A nanobody against a Pseudomonas protein-glutamate methylesterase

The target was a protein-glutamate methylesterase from Pseudomonas, possibly a single domain of the full protein, and the binder was a nanobody of 124 residues.

Target sequence: MVVIGTSSGGLVALREMFGAMPEDFNAPIAITMHIGDRSLLPELLSTASPFPARFAKEGDLLIPGAVLIAPPGSHLLIGNGVVHLGHGAKENYCRPAIDPMFRSAAFSYRERAIAVLLTGELDDGTVGAQAVKSCGGVVVVQDPAEAESPSMPRSALDFFQVDHCLKLRAISPQLSELIRTSSERPNKNVS

Starting nanobody: QVQLQESGGGLVQAGGSLRLSCAASGRTFSIRLVGWFRQAPGKEREFVATVLWSSGTTVYADFVKGRFTLSRDNAKNMVYLQMNSLKPEDTAVYYCGAGVGRFAGTTEEFYDYWGQGTQVTVSS

Backbone model:
């Protein structure tokens, strides 16, 4: 499962990343971007993506071939392959916030979780990405040198050892490789 | 157009078992998702279990996990709900739903077609 966090500069970064994504990309994708009441993010991503994108609903299943986006005012939480919308307190002054999505993905997907941090301000997503790595997952960050707002990816690089720091155009190919090698491990559900 | 027909409901004692069937007909090639919901008197319809048609992946509501098993027979366009260790609180009308959309979920809005329902009554 791929979980993506971003903020300032995120729309352009997401559109470029999805433009390079293959039609047979075989993993669920969930996104938290710091957004206000703007409702056009799903439409704008859908025009650049091989997959339909929309705001997540309570009870959405996480399946390949669809992109689910944290809606305004709610955290996107992940449990047992299902989306739950959290209406609890803001985290990192935001709702949706990146950290609760990453943390829930870490606990639910363990080593099958891949966290991606793109361009953004401040440090939301850093602690959640560390949780993904601590649970056996993989962390990918956008190269801060190219990011419109380098603070978010740089915060993760400064906080712990991430697995990949890549230019934006290299992220989708790396995700495809990680998903392919992950699907070759049939004993992933260690009881 | 998809038509759904439930069967296998009835009266059973607590601790007993029932097997519900859902037969799909019509444009069955369009089905992405088949699930079971239930409605007790005075309550809203609630999710029980669902299966993704292509992969066979199943999802269960927390309250029935471990007691119910959902299976499918794609050749016959059939879905089965094996219900074991039944309790009086499982008493409800059970509905089969089918979704044809690109998204899948555990709420009613993901299901475009519904059967008539089959009554399950569990006596103490």
């Amino acid at each position: 499962m791929v979980v993506i966090g971003t903020s300032s500069g995120g729309l352009v970064a997401l559109r470029e990343m999805f433009g390079a994504m293959p039609e047979d990309f075989n993993a669920p994708i969930a996104i938290t971007m710091h957004i206000g009441d703007r409702s056009l993010l799903p439409e704008l991503l859908s025009t650049a993506s091989p997959f339909p994108a929309r705001f997540a609903k309570e009870g959405d299943l996480l399946i390949p071939g669809a992109v689910l986006i944290a809606p305004p005012g709610s955290h996107l939480l992940i449990g047992n392959g299902v989306v739950h919308l959290g209406h609890g307190a803001k985290e990192n002054y935001c709702r949706p916030a990146i950290d609760p999505m990453f943390r829930s993905a870490a606990f639910s997907y363990r080593e099958r979780a891949i966290a991606v941090l793109l361009t953004g301000e401040l440090d939301d997503g850093t602690v959640g990405a560390q949780a993904v790595k601590s649970c056996g997952g993989v962390v990918v960050v956008q190269d801060p040198a190219e990011a419109e707002s380098p603070s978010m990816p740089r915060s993760a690089l400064d906080f712990f050892q991430v697995d990949h720091c890549l230019k934006l155009r290299a992220i989708s190919p790396q995700l495809s490789e990680l998903i392919r090698t992950s699907s070759e491990r049939p004993n992933k559900n260690v009881s | 157009q998809v038509q759904l027909q439930e069967s296998g409901g009835g009266l059973v004692q607590a601790g007993g078992s029932l097997r519900l069937s859902c037969a799909a007909s019509g444009r069955t090639f369009s089905i992405r998702l088949v699930g079971w919901f239930r409605q007790a008197p005075g309550k809203e319809r609630e999710f029980v279990a669902t299966v993704l048609w292509s992969s066979g992946t199943t999802v269960y509501a927390d309250f029935v996990k471990g007691r119910f098993t959902l299976s499918r027979d794609n050749a016959k366009n059939m879905v089965y709900l094996q219900m074991n260790s039944l309790k009086p609180e499982d008493t409800a009308v059970y509905y089969c739903g089918a979704g044809v959309g690109r998204f899948a979920g555990t709420t009613e809005e993901f299901y475009d077609y519904w059967g008539q329902g089959t009554q399950v009554t569990v006596s103490s």

The site centered on a target loop running from K57 to I63, charged toward one end (K57, E58, D60) and hydrophobic toward the other (L61, L62, I63). Around it lay P52, N80 and G81 in loops, and A53, R54, A66, V67, L68 and V82 in strands. The nanobody approached with CDR2 and CDR3, and its residues are numbered sequentially here, without an antibody numbering scheme. All structures and effects on binding were computed by a predictive model, and none was measured. Each variant carried one mutation, made on the best design so far and compared with it.

The first variant was G105Y, at a CDR3 glycine that only grazed target G59, D60 and L61. The mutation was predicted to be harmful, and the model could not place the nanobody with confidence. A bulky aromatic ring may have been hard to accommodate so close to the target loop.

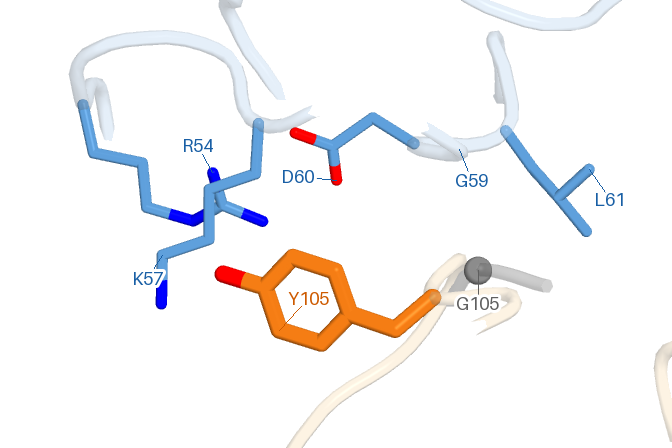
G105Y laid onto the earlier design's pose near target G59, D60 and L61, with the old side chain gray, the new one orange and target residues blue. Throughout, dashed lines are the polar contacts of just the one model drawn; the text follows the consensus of the predictions, so the two can differ.

G105P put proline at the same lightly contacting position. Predicted binding was weaker, again without a reliable pose. Proline restricts the backbone and removes its amide hydrogen, and either change could have disturbed this stretch of CDR3. The glycine stayed.

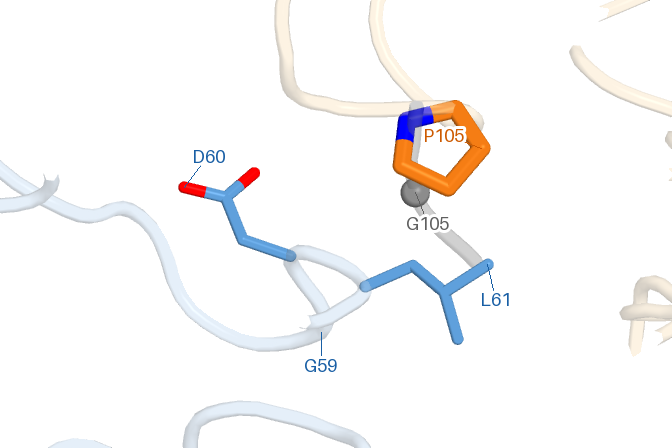
G105P beside target G59, D60 and L61.

F103L changed the CDR3 phenylalanine that lay against target P52, R54, A66 and L68. This was predicted to be harmful, and no dependable complex emerged. Leucine is hydrophobic too, but it is smaller and lacks a flat face, so it probably covered this patch less well.

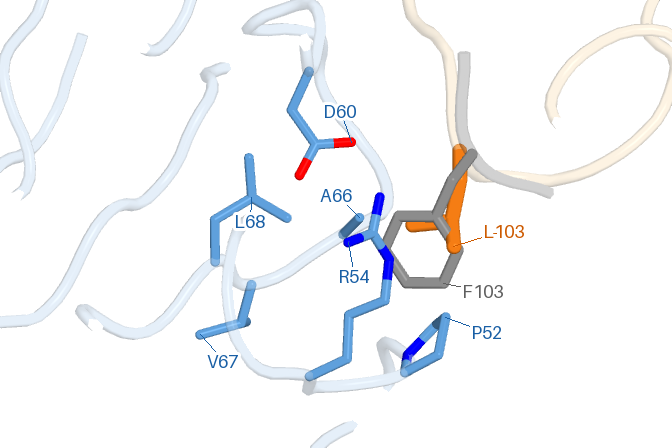
F103L with target P52, R54, A66 and L68.

F103W replaced the same ring with a larger one. Predicted binding was stronger, and the variant became the best design so far. W103 touched the same target residues as the phenylalanine had, while nanobody L52 gained a contact with target L61. The broader indole probably covered more of the patch, where proline, alanine, leucine and the long side chain of arginine all offer surfaces suited to an aromatic ring.

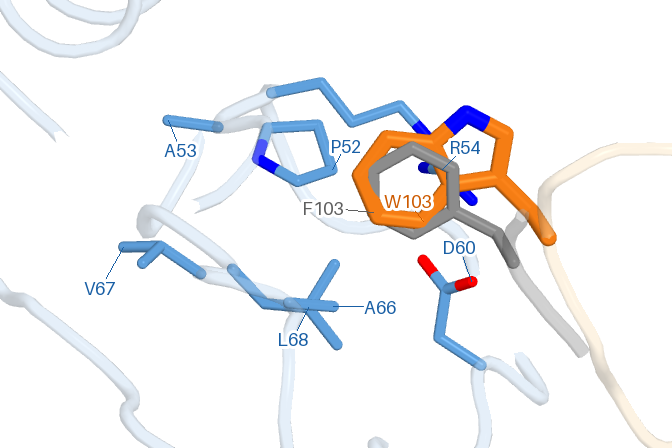
F103W with target P52, A53, R54, A66 and L68.

Next came A104N, at a CDR3 alanine that rested on target L61 and shared a backbone-to-backbone hydrogen bond with it. The mutation was predicted to be very harmful, leaving no credible pose. A larger, polar side chain next to a leucine may have had to shed water without finding a hydrogen-bonding partner in return.

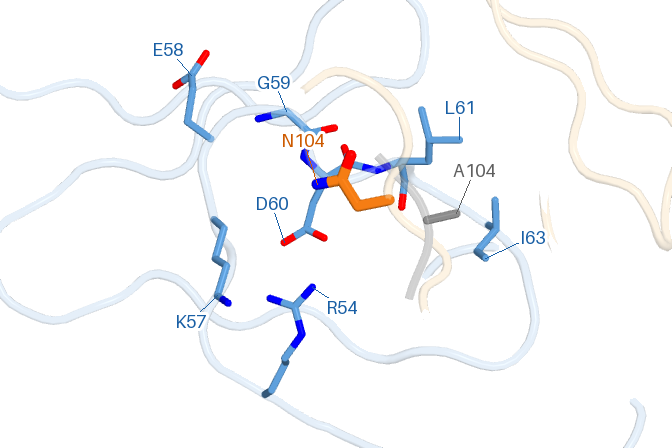
A104N laid onto the earlier design's pose, near target D60, L61 and I63.

G105N returned to the glycine that brushed target G59, D60 and L61. It was predicted to be helpful and was carried forward with W103. The asparagine packed against G59 and D60 and formed hydrogen bonds to D60 and to the backbone of E58. Nearby, nanobody T50 came into contact with target L61, and A104 with target I63. Nanobody T106 lost one hydrogen bond to the target G59 backbone and its contact with V82, and F110 no longer packed on G59. A short, neutral amide seems to have suited the polar end of the loop well enough to outweigh these losses.

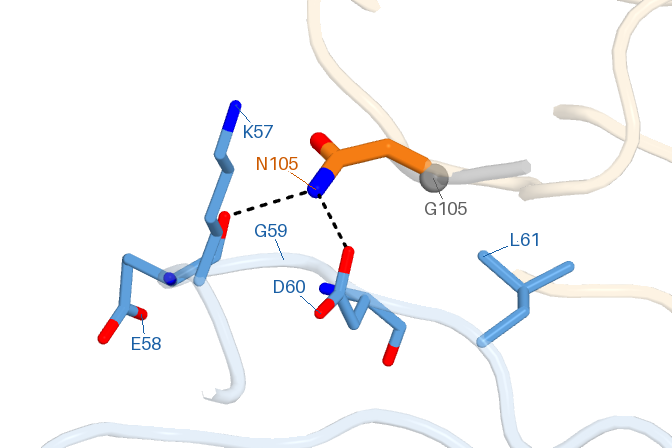
G105N beside target E58, G59, D60 and L61.

T50K altered the CDR2 threonine that now touched target L61. Predicted binding was much weaker, and the position of the nanobody became uncertain. A long, charged side chain was probably a poor match for a sheltered spot against leucine.

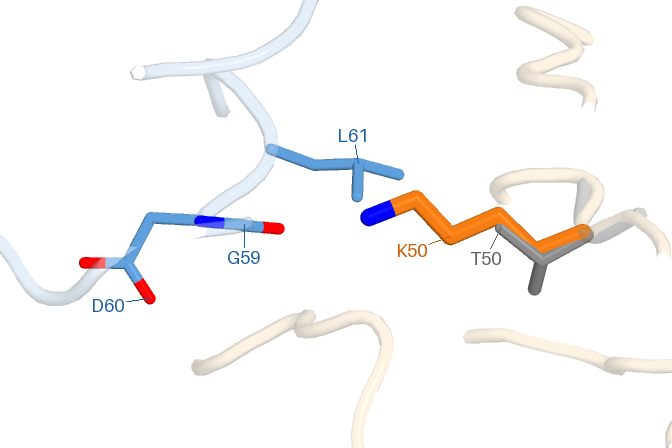
T50K laid onto the earlier design's pose, near target G59, D60 and L61.

T106D changed the CDR3 residue whose backbone was hydrogen-bonded to that of target G59. The model predicted a very harmful effect and found no convincing arrangement. Aspartate could in principle make the same backbone bond, so its side chain was the likelier cause. It would have brought a negative charge close to hydrophobic L61 and to a loop already carrying E58 and D60.

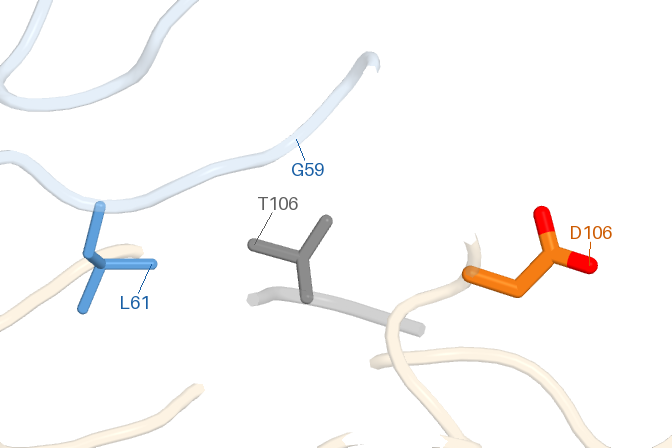
T106D laid onto the earlier design's pose, near target G59 and L61.

N105K exchanged the asparagine that bonded to target D60 and the E58 backbone for lysine. Predicted binding was far weaker, with no trustworthy pose. Although a positive charge might seem a natural partner for an acidic loop, lysine probably reached too far to reproduce the close hydrogen bonds of asparagine.

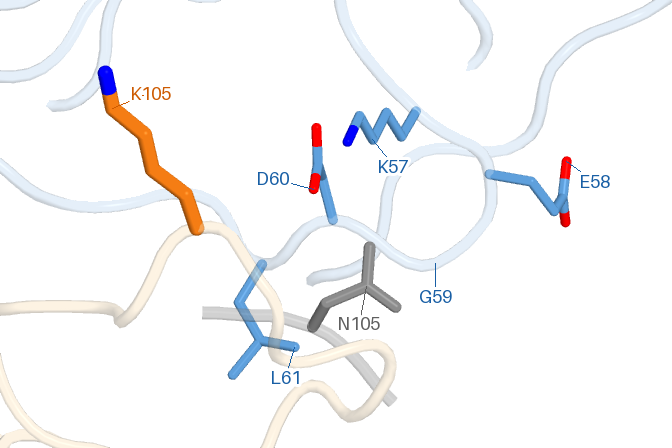
N105K laid onto the earlier design's pose, near target K57, E58, G59 and D60.

R102V shortened the CDR3 arginine that lay against target P52. This was predicted to be very harmful. Valine still touched P52, and the only contact lost was that of nanobody T50 with target L61. These contacts did not explain so large an effect.

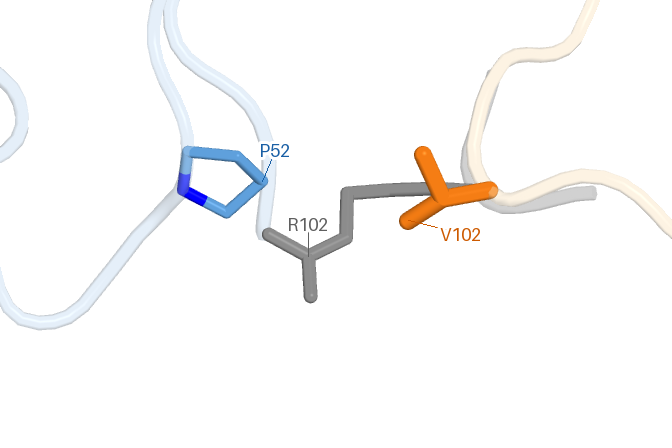
R102V beside target P52.

N105Q lengthened the asparagine at target E58, G59 and D60 by one methylene group while keeping its amide. Predicted binding fell steeply, and the complex could not be modelled reliably. With the chemistry nearly unchanged, the result suggested that reach mattered: the amide apparently had to sit at just the distance from the backbone that asparagine provides.

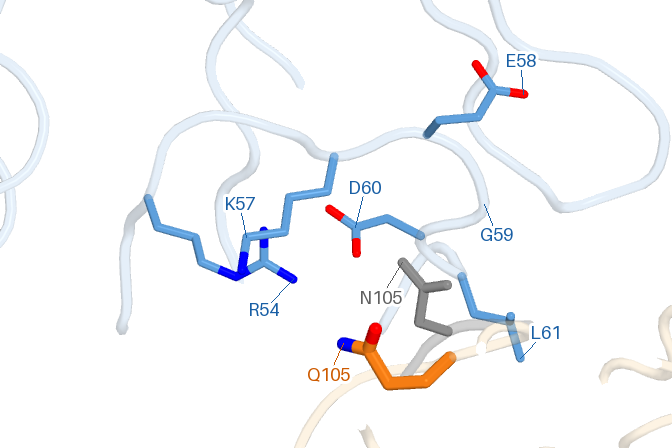
N105Q laid onto the earlier design's pose, near target E58, G59 and D60.

T106I replaced the threonine whose backbone paired with target G59. The mutation was predicted to be helpful, and the best design so far now held W103, N105 and I106. Isoleucine kept the backbone hydrogen bond and added packing against target G59 and V82. It branches at the same carbon as threonine, so it probably preserved the local conformation while offering V82 a nonpolar surface. Nanobody T50 lost its contact with target L61 here too, which suggested that this contact was dispensable.

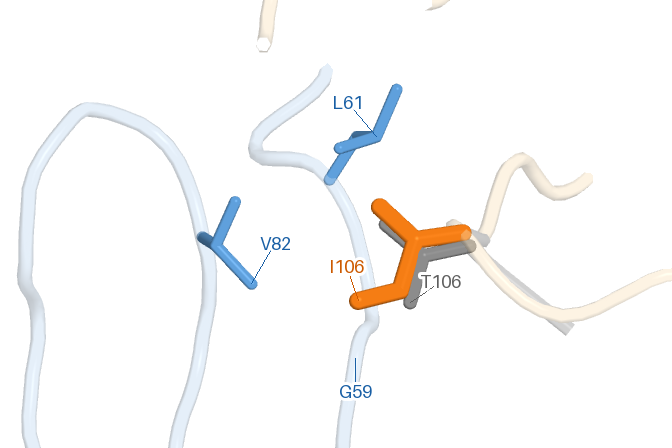
T106I with target G59, L61 and V82.

F110L changed a CDR3 phenylalanine that by then made only glancing contact with target R54, K57 and D60. Predicted binding was much weaker, and no pose was well supported. Such light contacts did not account for the result. The ring may have helped hold CDR3 in shape, a role that contacts with the target would not reveal.

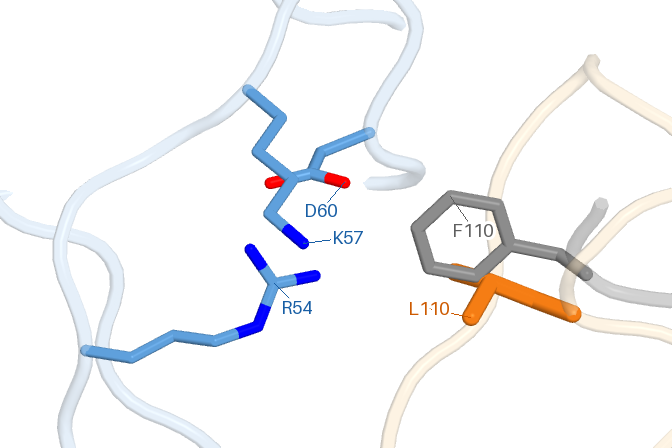
F110L near target R54, K57 and D60.

A104L enlarged the alanine that bonded to the backbone of target L61 and packed against L61 and I63. It was predicted to be harmful. Leucine kept these interactions, and nanobody L33 and I106 gained contacts with target L61, but nanobody L52 and V59 lost theirs. The larger side chain may have crowded CDR2 away from L61, rearranging the hydrophobic packing without improving it.

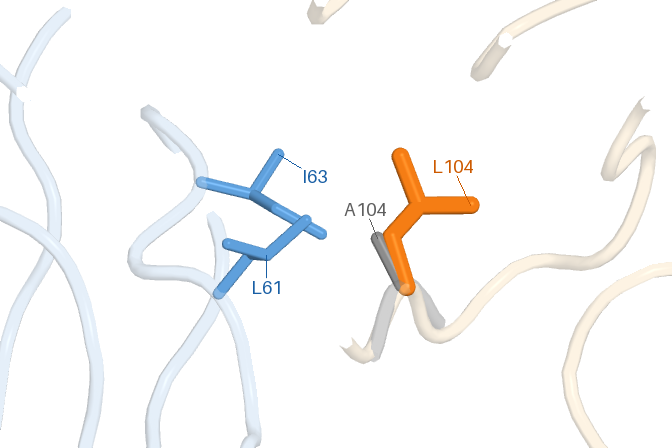
A104L against target L61 and I63.

A104P put proline in place of the same alanine against target L61 and I63. This was predicted to be harmless but brought no clear gain, so alanine was retained. Proline kept the packing and the backbone hydrogen bond, presumably through its carbonyl, since it has no amide hydrogen. The pose shifted, however. Nanobody W103 left target P52 and A53, met D60 and I63, and formed a hydrogen bond to the L61 backbone, while nanobody R102 also left P52. A compact nonpolar residue seemed acceptable here, with the new contacts roughly offsetting the lost ones.

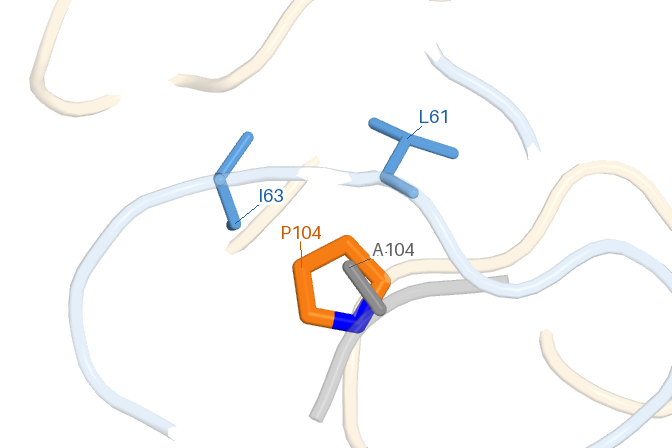
A104P against target L61 and I63.

W103F restored the original phenylalanine where tryptophan now covered target P52, A53, R54, A66 and L68. Predicted binding was weaker, and tryptophan stayed. The smaller ring reached all the same residues, so the difference probably lay in how fully it covered them. The preference for tryptophan thus held with N105 and I106 in place.

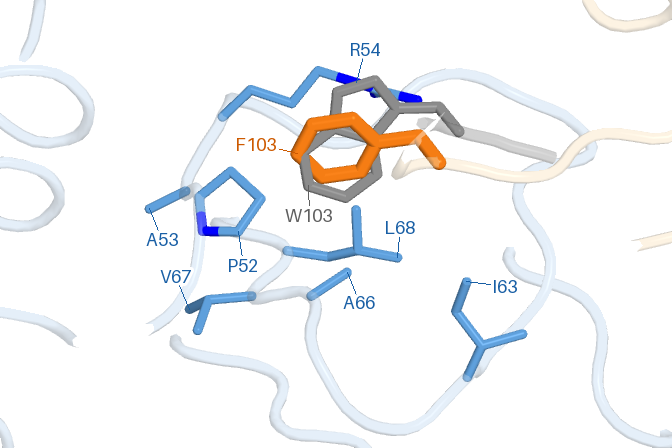
W103F with target P52, A53, R54, A66 and L68.

L52G removed the CDR2 side chain that rested on target L61 and I63. The change was predicted to be harmless, with binding about the same, and it was not adopted. Glycine only skimmed L61, and nanobody A104 lost its contact with I63. In exchange, nanobody T50 met target L61, T57 met target I63, and V59 met target G81. Neighboring CDR2 residues appeared able to make up for the missing leucine.

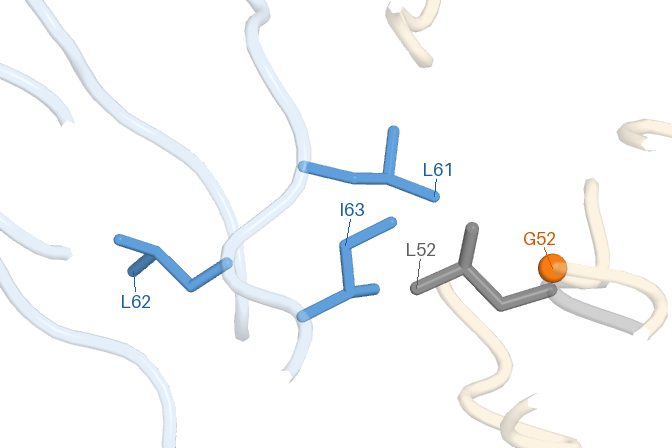
Nanobody mutation L52G near target L61, L62 and I63.

I106R replaced the isoleucine that packed against target G59 and V82 and bonded to the G59 backbone. It was predicted to be very harmful, and the model did not settle on a pose. Both a negative and a positive residue had now fared badly at this position, which pointed to a preference for an uncharged side chain able to pack against V82.

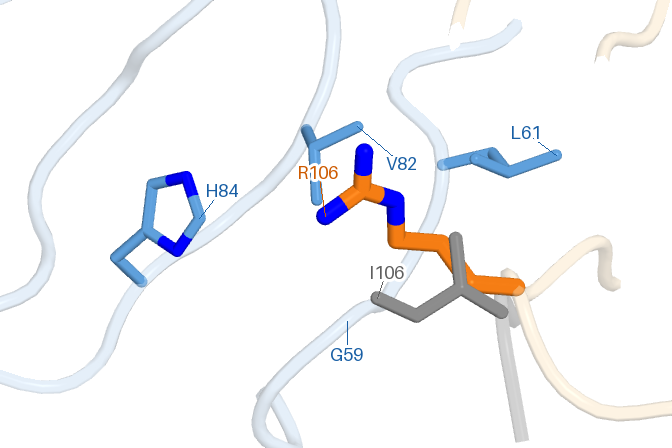
I106R near target G59, L61, V82 and H84.

The best design overall carried F103W, G105N and T106I, all in CDR3. Its predicted binding was far stronger than that of the starting nanobody, and its interface was modelled with confidence.

Final nanobody: QVQLQESGGGLVQAGGSLRLSCAASGRTFSIRLVGWFRQAPGKEREFVATVLWSSGTTVYADFVKGRFTLSRDNAKNMVYLQMNSLKPEDTAVYYCGAGVGRWANITEEFYDYWGQGTQVTVSS

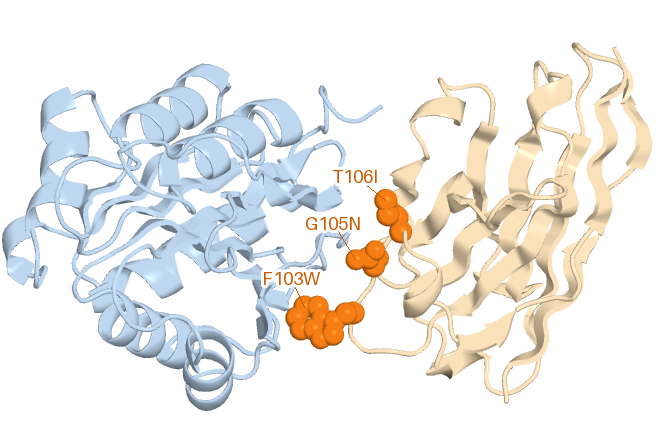
The whole final complex, with the target pale blue, the nanobody pale orange and the side chains that differ from the start shown as orange spheres.

Against this target, the predictions favored a CDR3 that ran along the loop from E58 to I63, with nanobody positions 104 and 106 hydrogen-bonded through their backbones to target L61 and G59. Position 103 called for a broad aromatic ring over target P52, A53, R54, A66 and L68, with tryptophan preferred to phenylalanine and leucine disfavored. Position 104 suited a compact nonpolar residue, alanine or proline, against target L61 and I63, whereas leucine and especially asparagine weakened predicted binding. Position 105 favored asparagine, whose short amide reached target D60 and the E58 backbone; glutamine, lysine, tyrosine and proline were all disfavored. Position 106 favored isoleucine against target G59 and V82, and neither charge was tolerated there.

Around this core, the predictions favored keeping nanobody R102 and F110, although their contacts did not show why. CDR2 added hydrophobic cover, with nanobody L52 on target L61 and I63 and nanobody V59 on target L61 and V82. The L52 side chain could be spared, but lysine at nanobody position 50 was strongly disfavored. Overall, the modelled site rewarded side chains of closely matched size and shape, and every newly introduced charge weakened predicted binding.